The target is the PDZ domain of human cytohesin-interacting protein.

Target sequence: LVTVEKQDNETFGFEIQSYRPQNQNACSSEMFTLICKIQEDSPAHCAGLQAGDVLANINGVSTEGFTYKQVVDLIRSSGNLLTIETLNGT

Starting antibody Fv, numbered sequentially along VH and along VL: VH: EVQLVQSGAEVKKPGSSVKVSCKASGGTFDYSVISWVRQAPGQGLEWMGGILPILGITNYAQKFQGRVTITADESTSTAYMELSSLRSEDTAVYYCARQKSINSPIDIWGQGTLVTVSS VL: NFMLTQPHSVSESPGKTVTISCTRSSGSISINYVYWYQQRPGSAPTTVIYRNSERPSGVPDRFSGSIDSSSNSASLTISGLKTEDEADYYCQSRGLEPLLLVFGGGTKLTVL

Folding the sequences together gives this model.
């Protein structure tokens, strides 16, 4: 569980992309959200997020199956605070 | 200036349902969260549930799961709370409340809607 | 899930200072912001403190908020008490489930 806090006129400092793991059950909603970039010295960087992290949950809301736009809308709905669950192996 | 304007007071019999409306006057929902919070006479504030209209996400307090439905109509900027199977202990003032975002304070409270459940 | 516990009532004389506590039962008080609401009889609540310690425009500077990690609590402090401060006060924090708001039980402030 990672908490990222920013100021009003600041970004969190990470970029995301959607991905679908290969060889998964086609009946499941398996699109996931991956952090693809972390800006150095950003709130996200200082909070310990890393490129390659899978965002599983933002502010209690599961992101499994969300489109890119839905995740962006969720982040925009979160104000200055993100409480994030990640699924990275490290 | 945004205001939340709720529908008027209602008197209901046990076993019936009530649906309270909450219109955001002077703005739209944008990325806001709308919650419903009730207050029985002489009691504290009790969260019933909420909705994030832009994503259609709802959640309800376990106490009300199965009896409450919260919806929103973005085109009219109106949220609704429907509570079914009413009991006398559901007599309360029902507030809608807006947060600009999930981690923001409630910055706008509706005026409250008194629902009286009596036989 | 967690609870926020407030004293049921507090009282103090005009001009004095009162502190209302808000203790979180599990998990850190610091994980999410704490907000404070004032509710006068017959009225909807209004926000007097947000983000633990910030005041909205129009709220007198005699209202202040703080966090104490060692006691896992937040506090609302009202200095220079006035009779119009007599009201119910609620702390609130976000819960762990989506959109969940957790309110304290409320504190009735009487100004004698």
């Amino acid at each position: 569980l990672v908490t990222v806090e920013k100021q009003d006129n600041e970004t969190f400092g990470f970029e995301i992309q959607s991905y679908r793991p290969q060889n998964q059950n086609a009946c499941s909603s398996e699109m996931f959200t991956l952090i693809c970039k972390i800006q150095e010295d950003s709130p996200a960087h200082c909070a310990g997020l890393q490129a390659g992290d899978v965002l599983a949950n933002i502010n209690g809301v599961s992101t499994e199956g969300f489109t890119y736009k839905q995740v962006v809308d969720l982040i925009r709905s979160s104000g200055n605070l993100l409480t994030i669950e990640t699924l990275n192996g490290t | 200036e945004v205001q939340l304007v709720q529908s008027g007071a209602e008197v209901k019999k046990p076993g019936s349902s009530v649906k309270v409306s909450c219109k955001a006057s002077g703005g739209t929902f944008d990325y806001s969260v709308i919650s419903w919070v009730r207050q029985a006479p002489g009691q504290g504030l009790e969260w019933m549930g909420g909705i994030l209209p832009i994503l259609g996400i709802t959640n309800y307090a376990q106490k009300f799961q199965g009896r409450v439905t919260i919806t929103a109509d973005e085109s009219t900027s109106t949220a609704y709370m429907e509570l079914s199977s009413l009991r006398s202990e559901d007599t309360a003032v029902y507030y809608c409340a807006r947060q600009k975002s999930i981690n923001s304070p409630i910055d706008i409270w509706g005026q409250g809607t008194l629902v009286t459940v009596s036989s | 899930n967690f609870m926020l516990t407030q004293p049921h009532s507090v009282s103090e004389s005009p001009g004095k200072t009162v502190t209302i506590s808000c203790t979180r039962s599990s998990g850190s008080i610091s994980i999410n912001y704490v907000y404070w609401y004032q509710q006068r009889p017959g009225s909807a609540p209004t926000t007097v403190i947000y983000r633990n310690s910030e005041r909205p425009s129009g709220v007198p500077d005699r209202f202040s908020g703080s966090i104490d990690s060692s006691s896992n609590s937040a506090s609302l402090t009202i200095s220079g008490l006035k009779t119009e401060d007599e009201a119910d006060y609620y702390c609130q924090s976000r819960g762990l489930e989506p959109l969940l708001l957790v309110f304290g039980g409320g504190t009735k402030l009487t100004v004698l």

All structures and outcomes here are computed predictions, untested by experiment.

The first variant combines VH L55F and VH S101G. In the starting design, the initial reference, VH Leu55 rests against target Gln70, Asp73 and Leu74, while VH Ser101 meets target Ser77 and Ser78 and hydrogen-bonds to the Gly79 backbone. Under these mutations, predicted affinity goes down sharply. The complex cannot be modelled reliably, so contacts offer no explanation. Mutations carry forward only when they improve on the reference, so both are dropped.

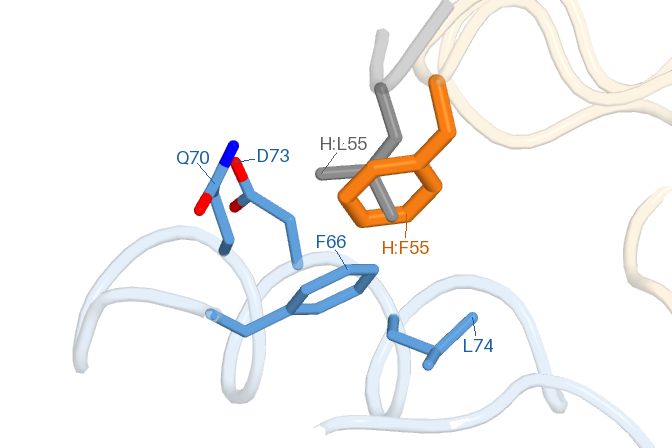
VH L55F near target Phe66, Gln70, Asp73 and Leu74, with the old side chain gray, the new one orange and target residues blue. The close-ups each come from a single predicted structure, whose polar contacts are dashed; the discussion ignores those that don't recur across predictions.

VL I31K and VL E54N replace an isoleucine that grazes target Leu1, Thr3, Leu81 and Thr83 and a glutamate without lasting contact. They yield a binder predicted to grip less firmly than the reference. Neither new residue engages, and VH Asn103 loses its hydrogen bonds to the target backbone, suggesting an indirect disturbance.

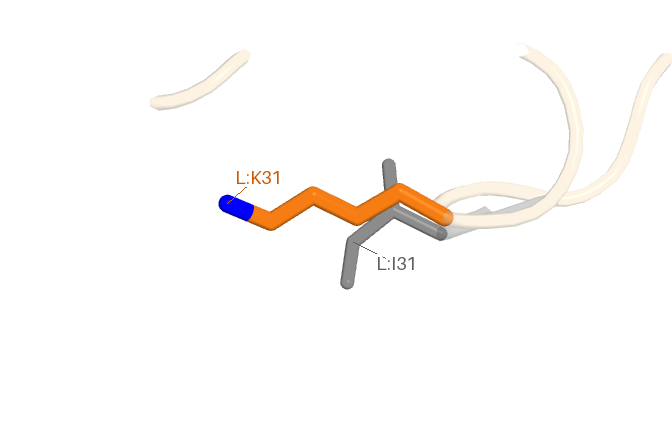
VL I31K, with the old binder overlaid on the new pose and no target residue close enough to draw.

Next come VH I54N and VL P98A. The isoleucine leans on target Asp73, and the proline on target Gly60 and Val61. Predicted affinity stands above that of the reference, and this variant takes its place. VH Asn54 hydrogen-bonds to target Ser77, while VL Ala98 retains target Gly60. An amide may suit this polar helix face, though either mutation could be responsible.

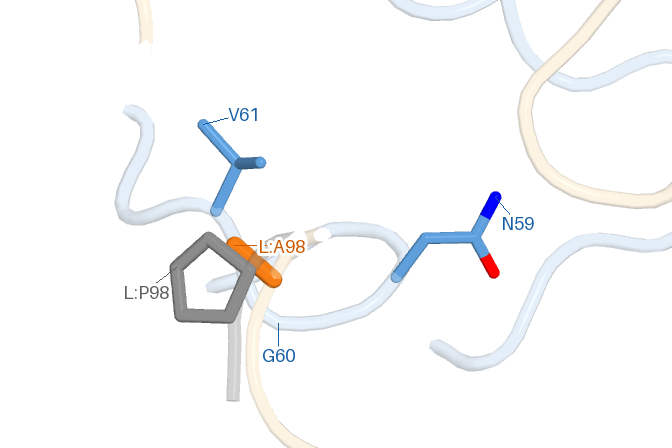
VL P98A beside target Asn59, Gly60 and Val61.

VH S101Y replaces the serine bonded to target Gly79, and VL N32L an asparagine brushing target Leu81 and Thr83. In silico, the pair should raise affinity slightly, and both join the reference. VH Tyr101 lies across target Ser77, Ser78 and Gly79, perhaps making up for the lost bond with a broader surface, while VL Leu32 stays peripheral. VH Asn103 gains a hydrogen bond to target Asn59, but VL Arg51 loses its salt bridge to target Asp8.

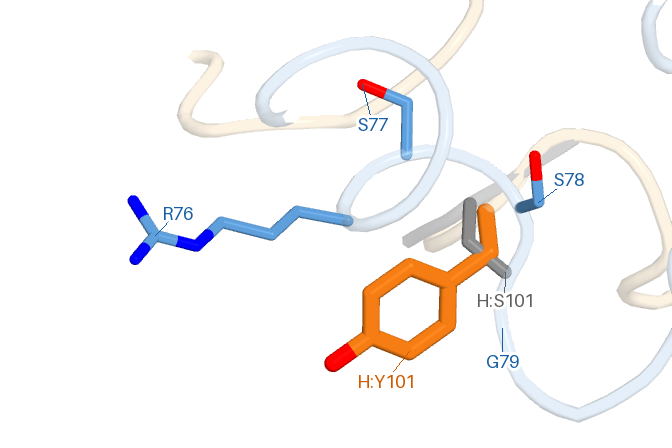
VH S101Y beside target Arg76, Ser77, Ser78 and Gly79.

VL R94L and VL A98H alter an arginine hydrogen-bonded to target Asn59 and Thr83 and an alanine against target Gly60 and Val61. This variant gives a predicted affinity loss. VL His98 bonds to the target Gly60 backbone, but VL Leu94 disengages and VL Tyr33 loses its packing. The new bond apparently cannot offset the wider loosening.

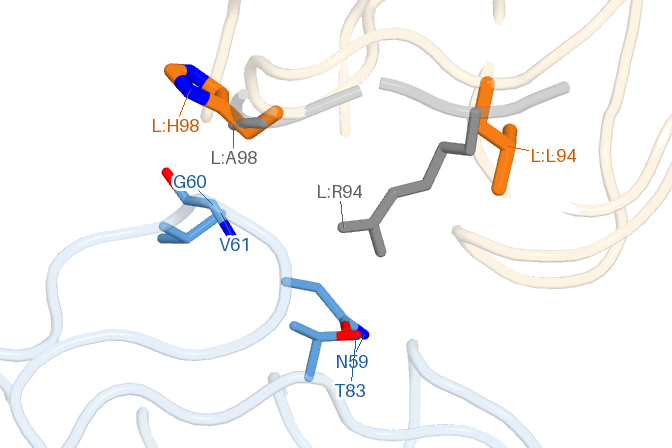
VL R94L and A98H near target Asn59, Gly60, Val61 and Thr83.

VH Y31H changes a tyrosine against target Arg76 and Ser77; VL Y33N changes one that hydrogen-bonds to target Glu5 and touches Leu81. The sequence containing both is predicted to bind slightly more loosely. VH His31 preserves its contacts, whereas VL Asn33 has no steady partner, so the shorter reach of asparagine is the likelier cause.

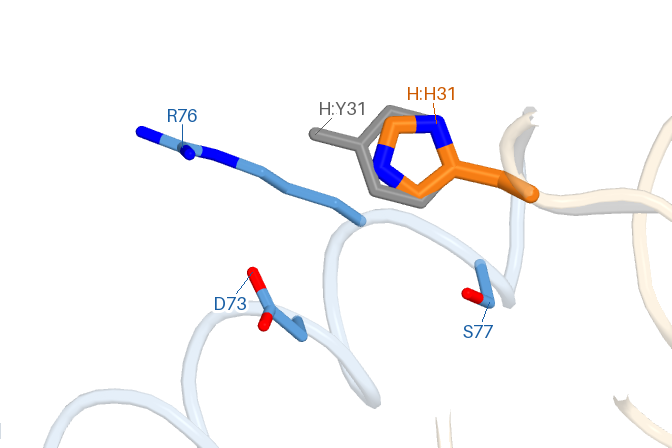
VH Y31H beside target Asp73, Arg76 and Ser77.

VH G56D and VL S30G affect residues with no persistent target contact. Under these mutations, modelled affinity goes up slightly, making this the reference. Neither replacement engages the target, although VH Asn103 regains a hydrogen bond to the target Ser78 backbone. A subtle change in loop shape may be at work.

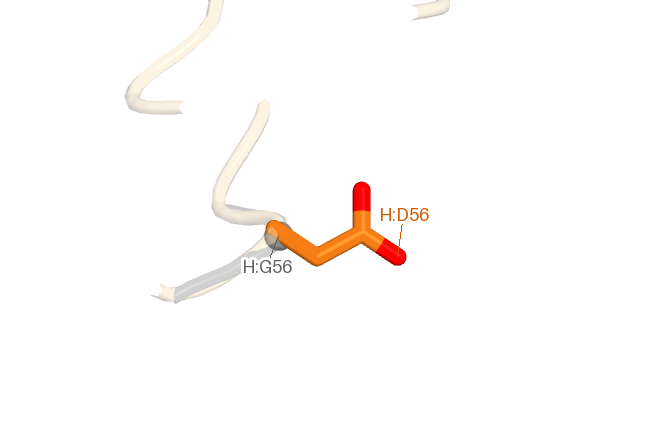
VH G56D, with no target residue near enough to show.

VL L96N and VL A98V replace a leucine skimming target Leu1, Asn59 and Gly60 and the alanine against target Gly60. The resulting binder is expected to grip far less firmly than the reference. VL Val98 adds target Val61, but VL Asn96 sits free and VL Arg94 loses its bond to target Asn59. Branched valine may shift the loop, though the contacts hardly explain so large a drop.

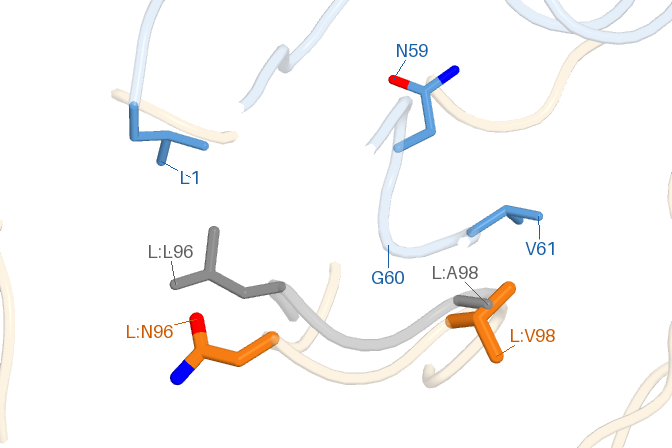
VL L96N and A98V near target Leu1, Asn59, Gly60 and Val61.

VH N103Y comes with VL E97N. The original asparagine hydrogen-bonds to target Asn59 and the backbones of Ser78 and Leu81; the glutamate only grazes target Asn59 and Gly60. Computed affinity stands far below that of the reference. VH Tyr103 contacts target Asn59 and Leu81 and bonds to Thr83, but the original bonds vanish. A large ring probably cannot imitate a compact amide that donates and accepts hydrogen bonds.

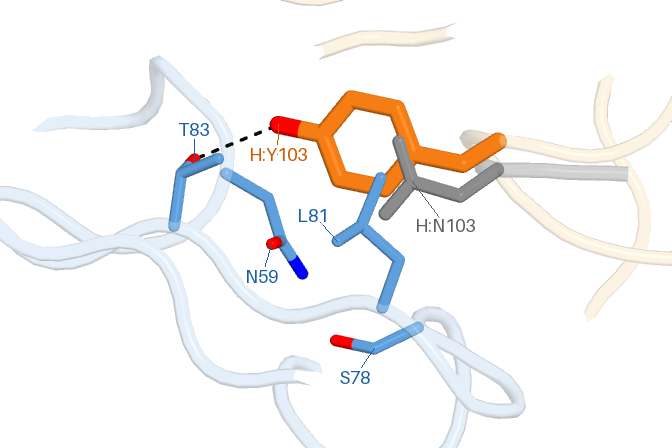
VH N103Y among target Asn59, Ser78, Leu81 and Thr83.

VH N103L replaces the same asparagine, and VL Y33K the tyrosine against target Glu5 and Leu81. In silico, they should lower affinity greatly. VH Leu103 still touches target Asn59 and Leu81, but without hydrogen bonds, and VL Lys33 forms no salt bridge with target Glu5. Leucine is close to asparagine in size, which hints that polarity matters here, although the lysine may share the blame.

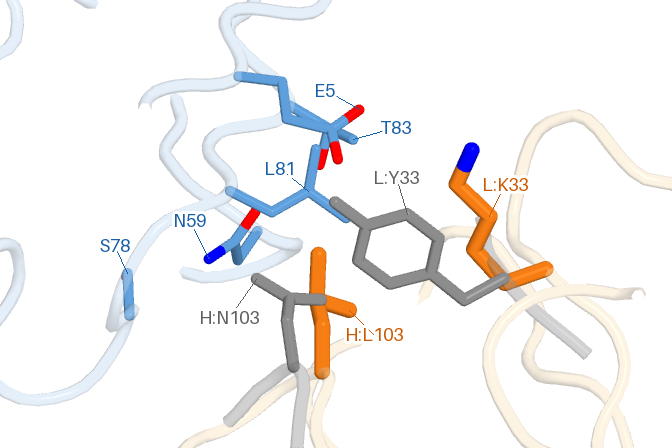
VH N103L and VL Y33K near target Glu5, Asn59, Ser78, Leu81 and Thr83.

VH L52K and VH N54Y change neighbors of target Ser77, which the leucine touches and the asparagine bonds to. The variant shows a large predicted affinity loss. VH Lys52 hydrogen-bonds to target Ser77 and VH Tyr54 to target Lys69 and Asp73, yet VH Tyr31, Leu55 and Ile102 each lose a helix contact. The longer side chains may gain their bonds at the expense of the surrounding fit.

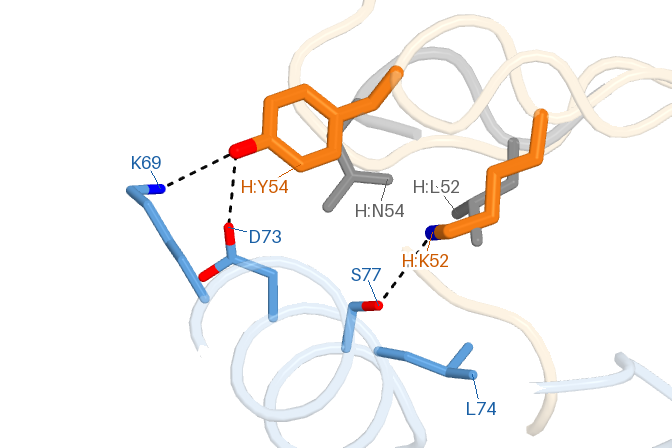
VH L52K and N54Y beside target Lys69, Asp73, Leu74 and Ser77.

VL R94S and VL A98S replace the arginine bonded to target Asn59 and Thr83 and the alanine on target Gly60. This sequence is predicted to bind about as tightly, so the reference stays. VL Ser94 makes no stable contact, while VL Ser98 meets target Gly60 and Val61. Even VH Asn103 loses its bonds to the target backbone. The arginine appears replaceable in this setting, for reasons the contacts do not reveal.

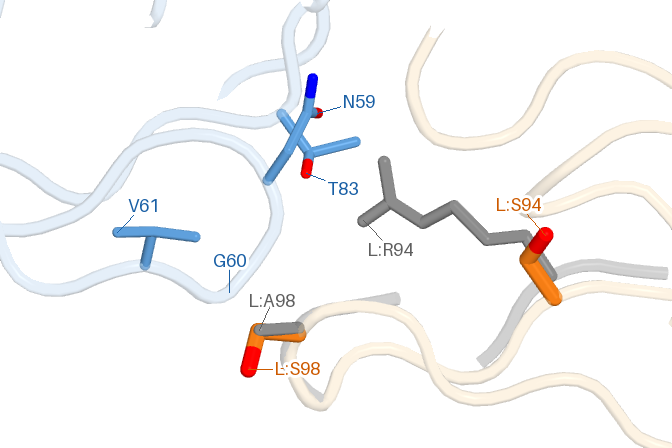
VL R94S and A98S near target Asn59, Gly60, Val61 and Thr83.

VH Y101G removes the ring over target Ser77 and Gly79, while VL A98V enlarges the residue on target Gly60. Under this pair, predicted affinity goes down steeply. VH Gly101 only skims the target, VL Val98 adds target Val61, and VH Asn54 and VL Arg94 lose hydrogen bonds. Glycine may make CDR-H3 too flexible, though valine could contribute.

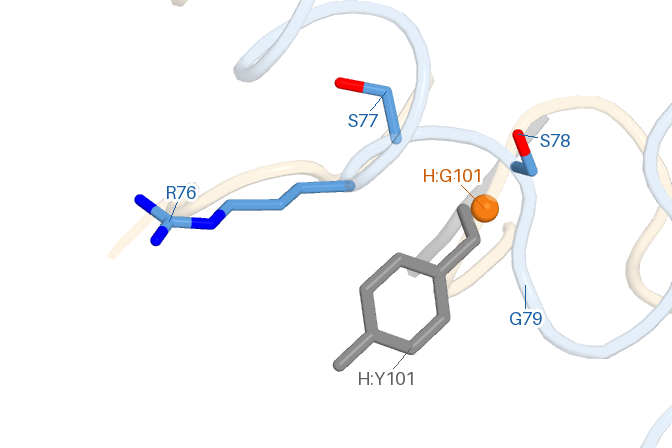
VH Y101G beside target Arg76, Ser77, Ser78 and Gly79.

VH Y31D and VH N54I replace the tyrosine on target Arg76 and Ser77 and the asparagine bonded to Ser77. They yield a binder predicted to grip about as firmly as the reference, which is retained. VH Asp31 merely brushes target Ser77, and VH Ile54 returns to target Asp73. A new contact between VH Leu55 and target Phe66 may help compensate.

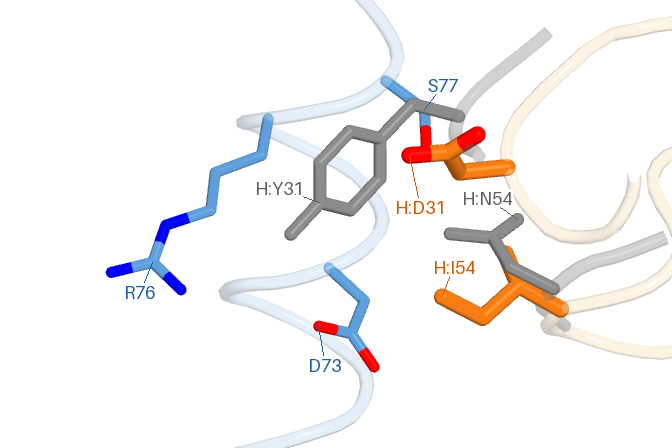
VH Y31D and N54I beside target Asp73, Arg76 and Ser77.

VH Y101S and VL A98P restore starting residues where tyrosine covers target Ser77 and Gly79 and alanine meets target Gly60. Modelled affinity stands roughly level, leaving the reference unchanged. VH Ser101 bonds to the target Gly79 backbone again, and VL Pro98 spans target Gly60 and Val61. A hydrogen bond and a ring's surface seem to be workable alternatives at VH position 101.

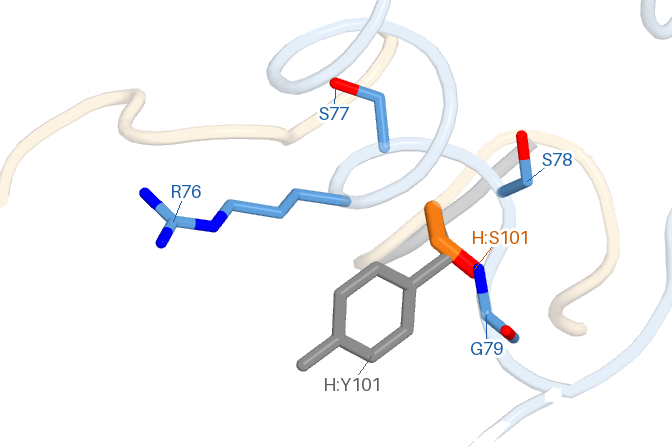
VH Y101S beside target Arg76, Ser77, Ser78 and Gly79.

VH Y101G now pairs with VL E97S, removing the ring on target Ser77 and Gly79 and the glutamate near target Asn59 and Gly60. In silico, this should lower affinity substantially. Both replacements make only glancing contact, and VH Asn54 and VL Arg94 again lose hydrogen bonds. Steep losses with different partners implicate VH Gly101, without isolating it.

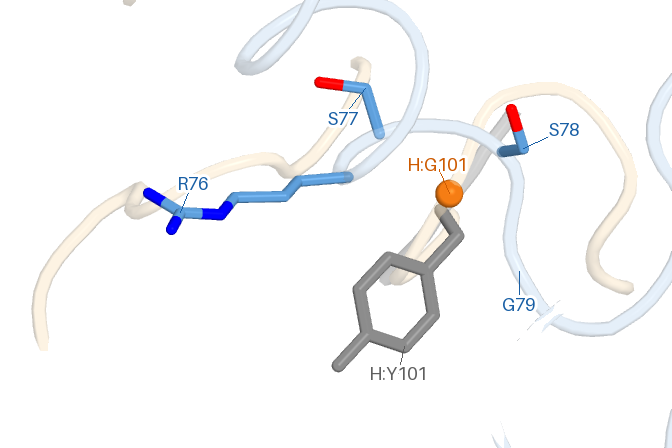
VH Y101G with target Arg76, Ser77, Ser78 and Gly79.

VL R94T and VL E97N change the arginine bonded to target Asn59 and Thr83 and the glutamate grazing target Asn59 and Gly60. The result is a predicted affinity loss. VL Thr94 disengages, VL Asn97 skims target Gly60, and VH Ile57 trades target Val61 for Phe66. Since serine is tolerated at VL position 94, losing the arginine's bonds is an incomplete explanation.

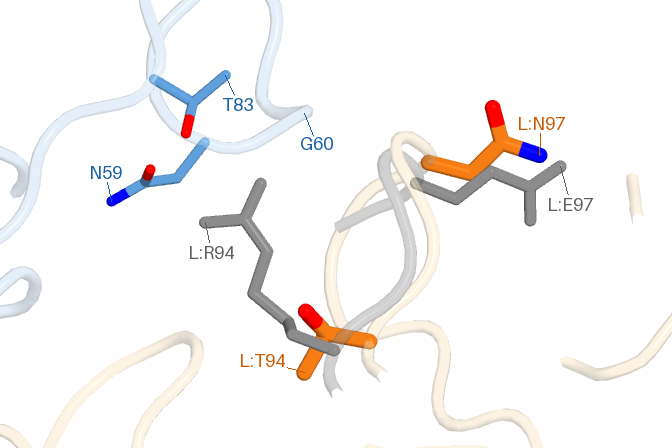
VL R94T and E97N near target Asn59, Gly60 and Thr83.

VH Y31S shrinks the tyrosine on target Arg76 and Ser77, and VH I102V trims an isoleucine that contacts target Asn59 and Ser77 and bonds backbone to backbone with the latter. This sequence is expected to bind more loosely. VH Val102 keeps those interactions, but VH Ser31 scarcely reaches target Ser77, and VH Leu52 and Asn54 let go of it. Shrinking both residues may slacken the fit around the helix.

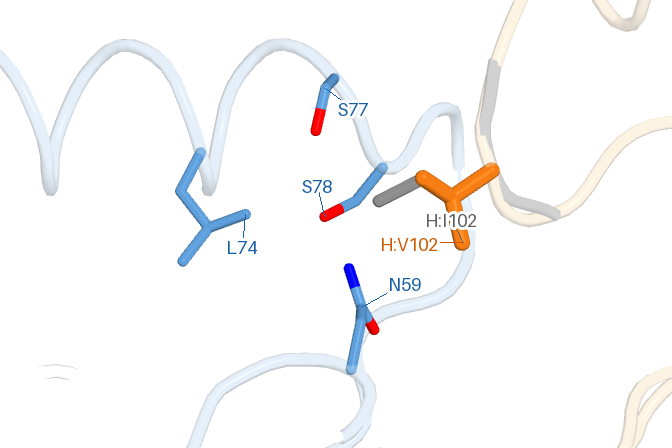
VH I102V among target Asn59, Leu74, Ser77 and Ser78.

VH L55H and VL E97T replace the leucine against target Gln70, Asp73 and Leu74 and the glutamate near target Asn59 and Gly60. Under these mutations, predicted affinity goes down markedly. VH His55 bonds to the target Gln70 backbone and VL Thr97 grazes target Gly60, but VH Leu52 and Asn54 lose target Ser77. A rigid ring may fit this helix less well than leucine.

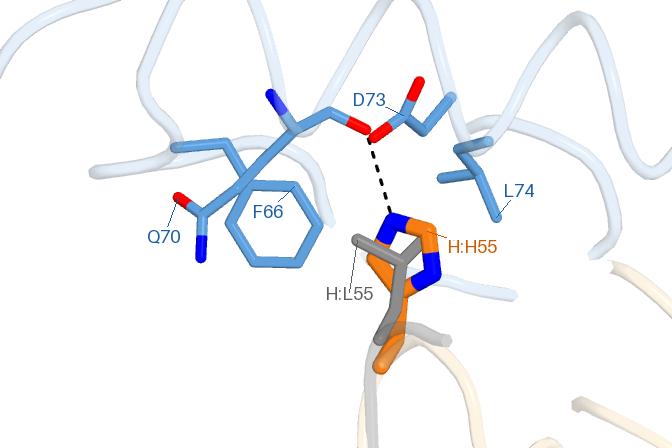
VH L55H beside target Phe66, Gln70, Asp73 and Leu74.

The best design carries VH I54N, G56D and S101Y with VL S30G, N32L and P98A. It is predicted to bind far better than the start, with a confidently modelled interface.

Final sequence: VH: EVQLVQSGAEVKKPGSSVKVSCKASGGTFDYSVISWVRQAPGQGLEWMGGILPNLDITNYAQKFQGRVTITADESTSTAYMELSSLRSEDTAVYYCARQKYINSPIDIWGQGTLVTVSS VL: NFMLTQPHSVSESPGKTVTISCTRSSGSIGILYVYWYQQRPGSAPTTVIYRNSERPSGVPDRFSGSIDSSSNSASLTISGLKTEDEADYYCQSRGLEALLLVFGGGTKLTVL

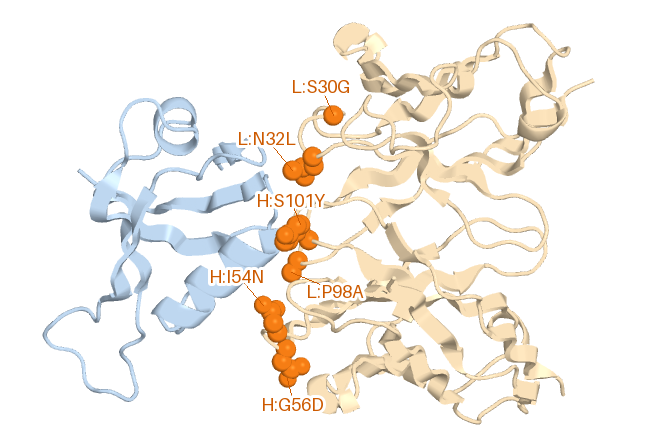
The final complex, with the target pale blue, the binder pale orange and side chains that differ from the start as orange spheres.

The predictions favor a close fit around target Ser77 and its helix: aliphatic side chains at VH Leu52, Leu55 and Ile102, a compact hydrogen-bonding amide at VH Asn103, and tyrosine or serine at VH position 101. VH Tyr31 and Asn54 also engage the helix but can be replaced together. Alongside them, VL Tyr33 reaches target Glu5 and Leu81, and alanine, serine or proline suits VL position 98 against target Gly60. VL Arg94 bonds to target Asn59 and Thr83, although serine can serve when paired with VL Ser98.

The predictions disfavor glycine at VH position 101, rings at VH position 55, leucine or tyrosine at VH position 103, joint enlargement of VH positions 52 and 54, and valine at VL position 98. Each of these preferences is inferred from paired mutations. Overall, they favor preserving the fit along the helix over adding hydrogen bonds that disturb it.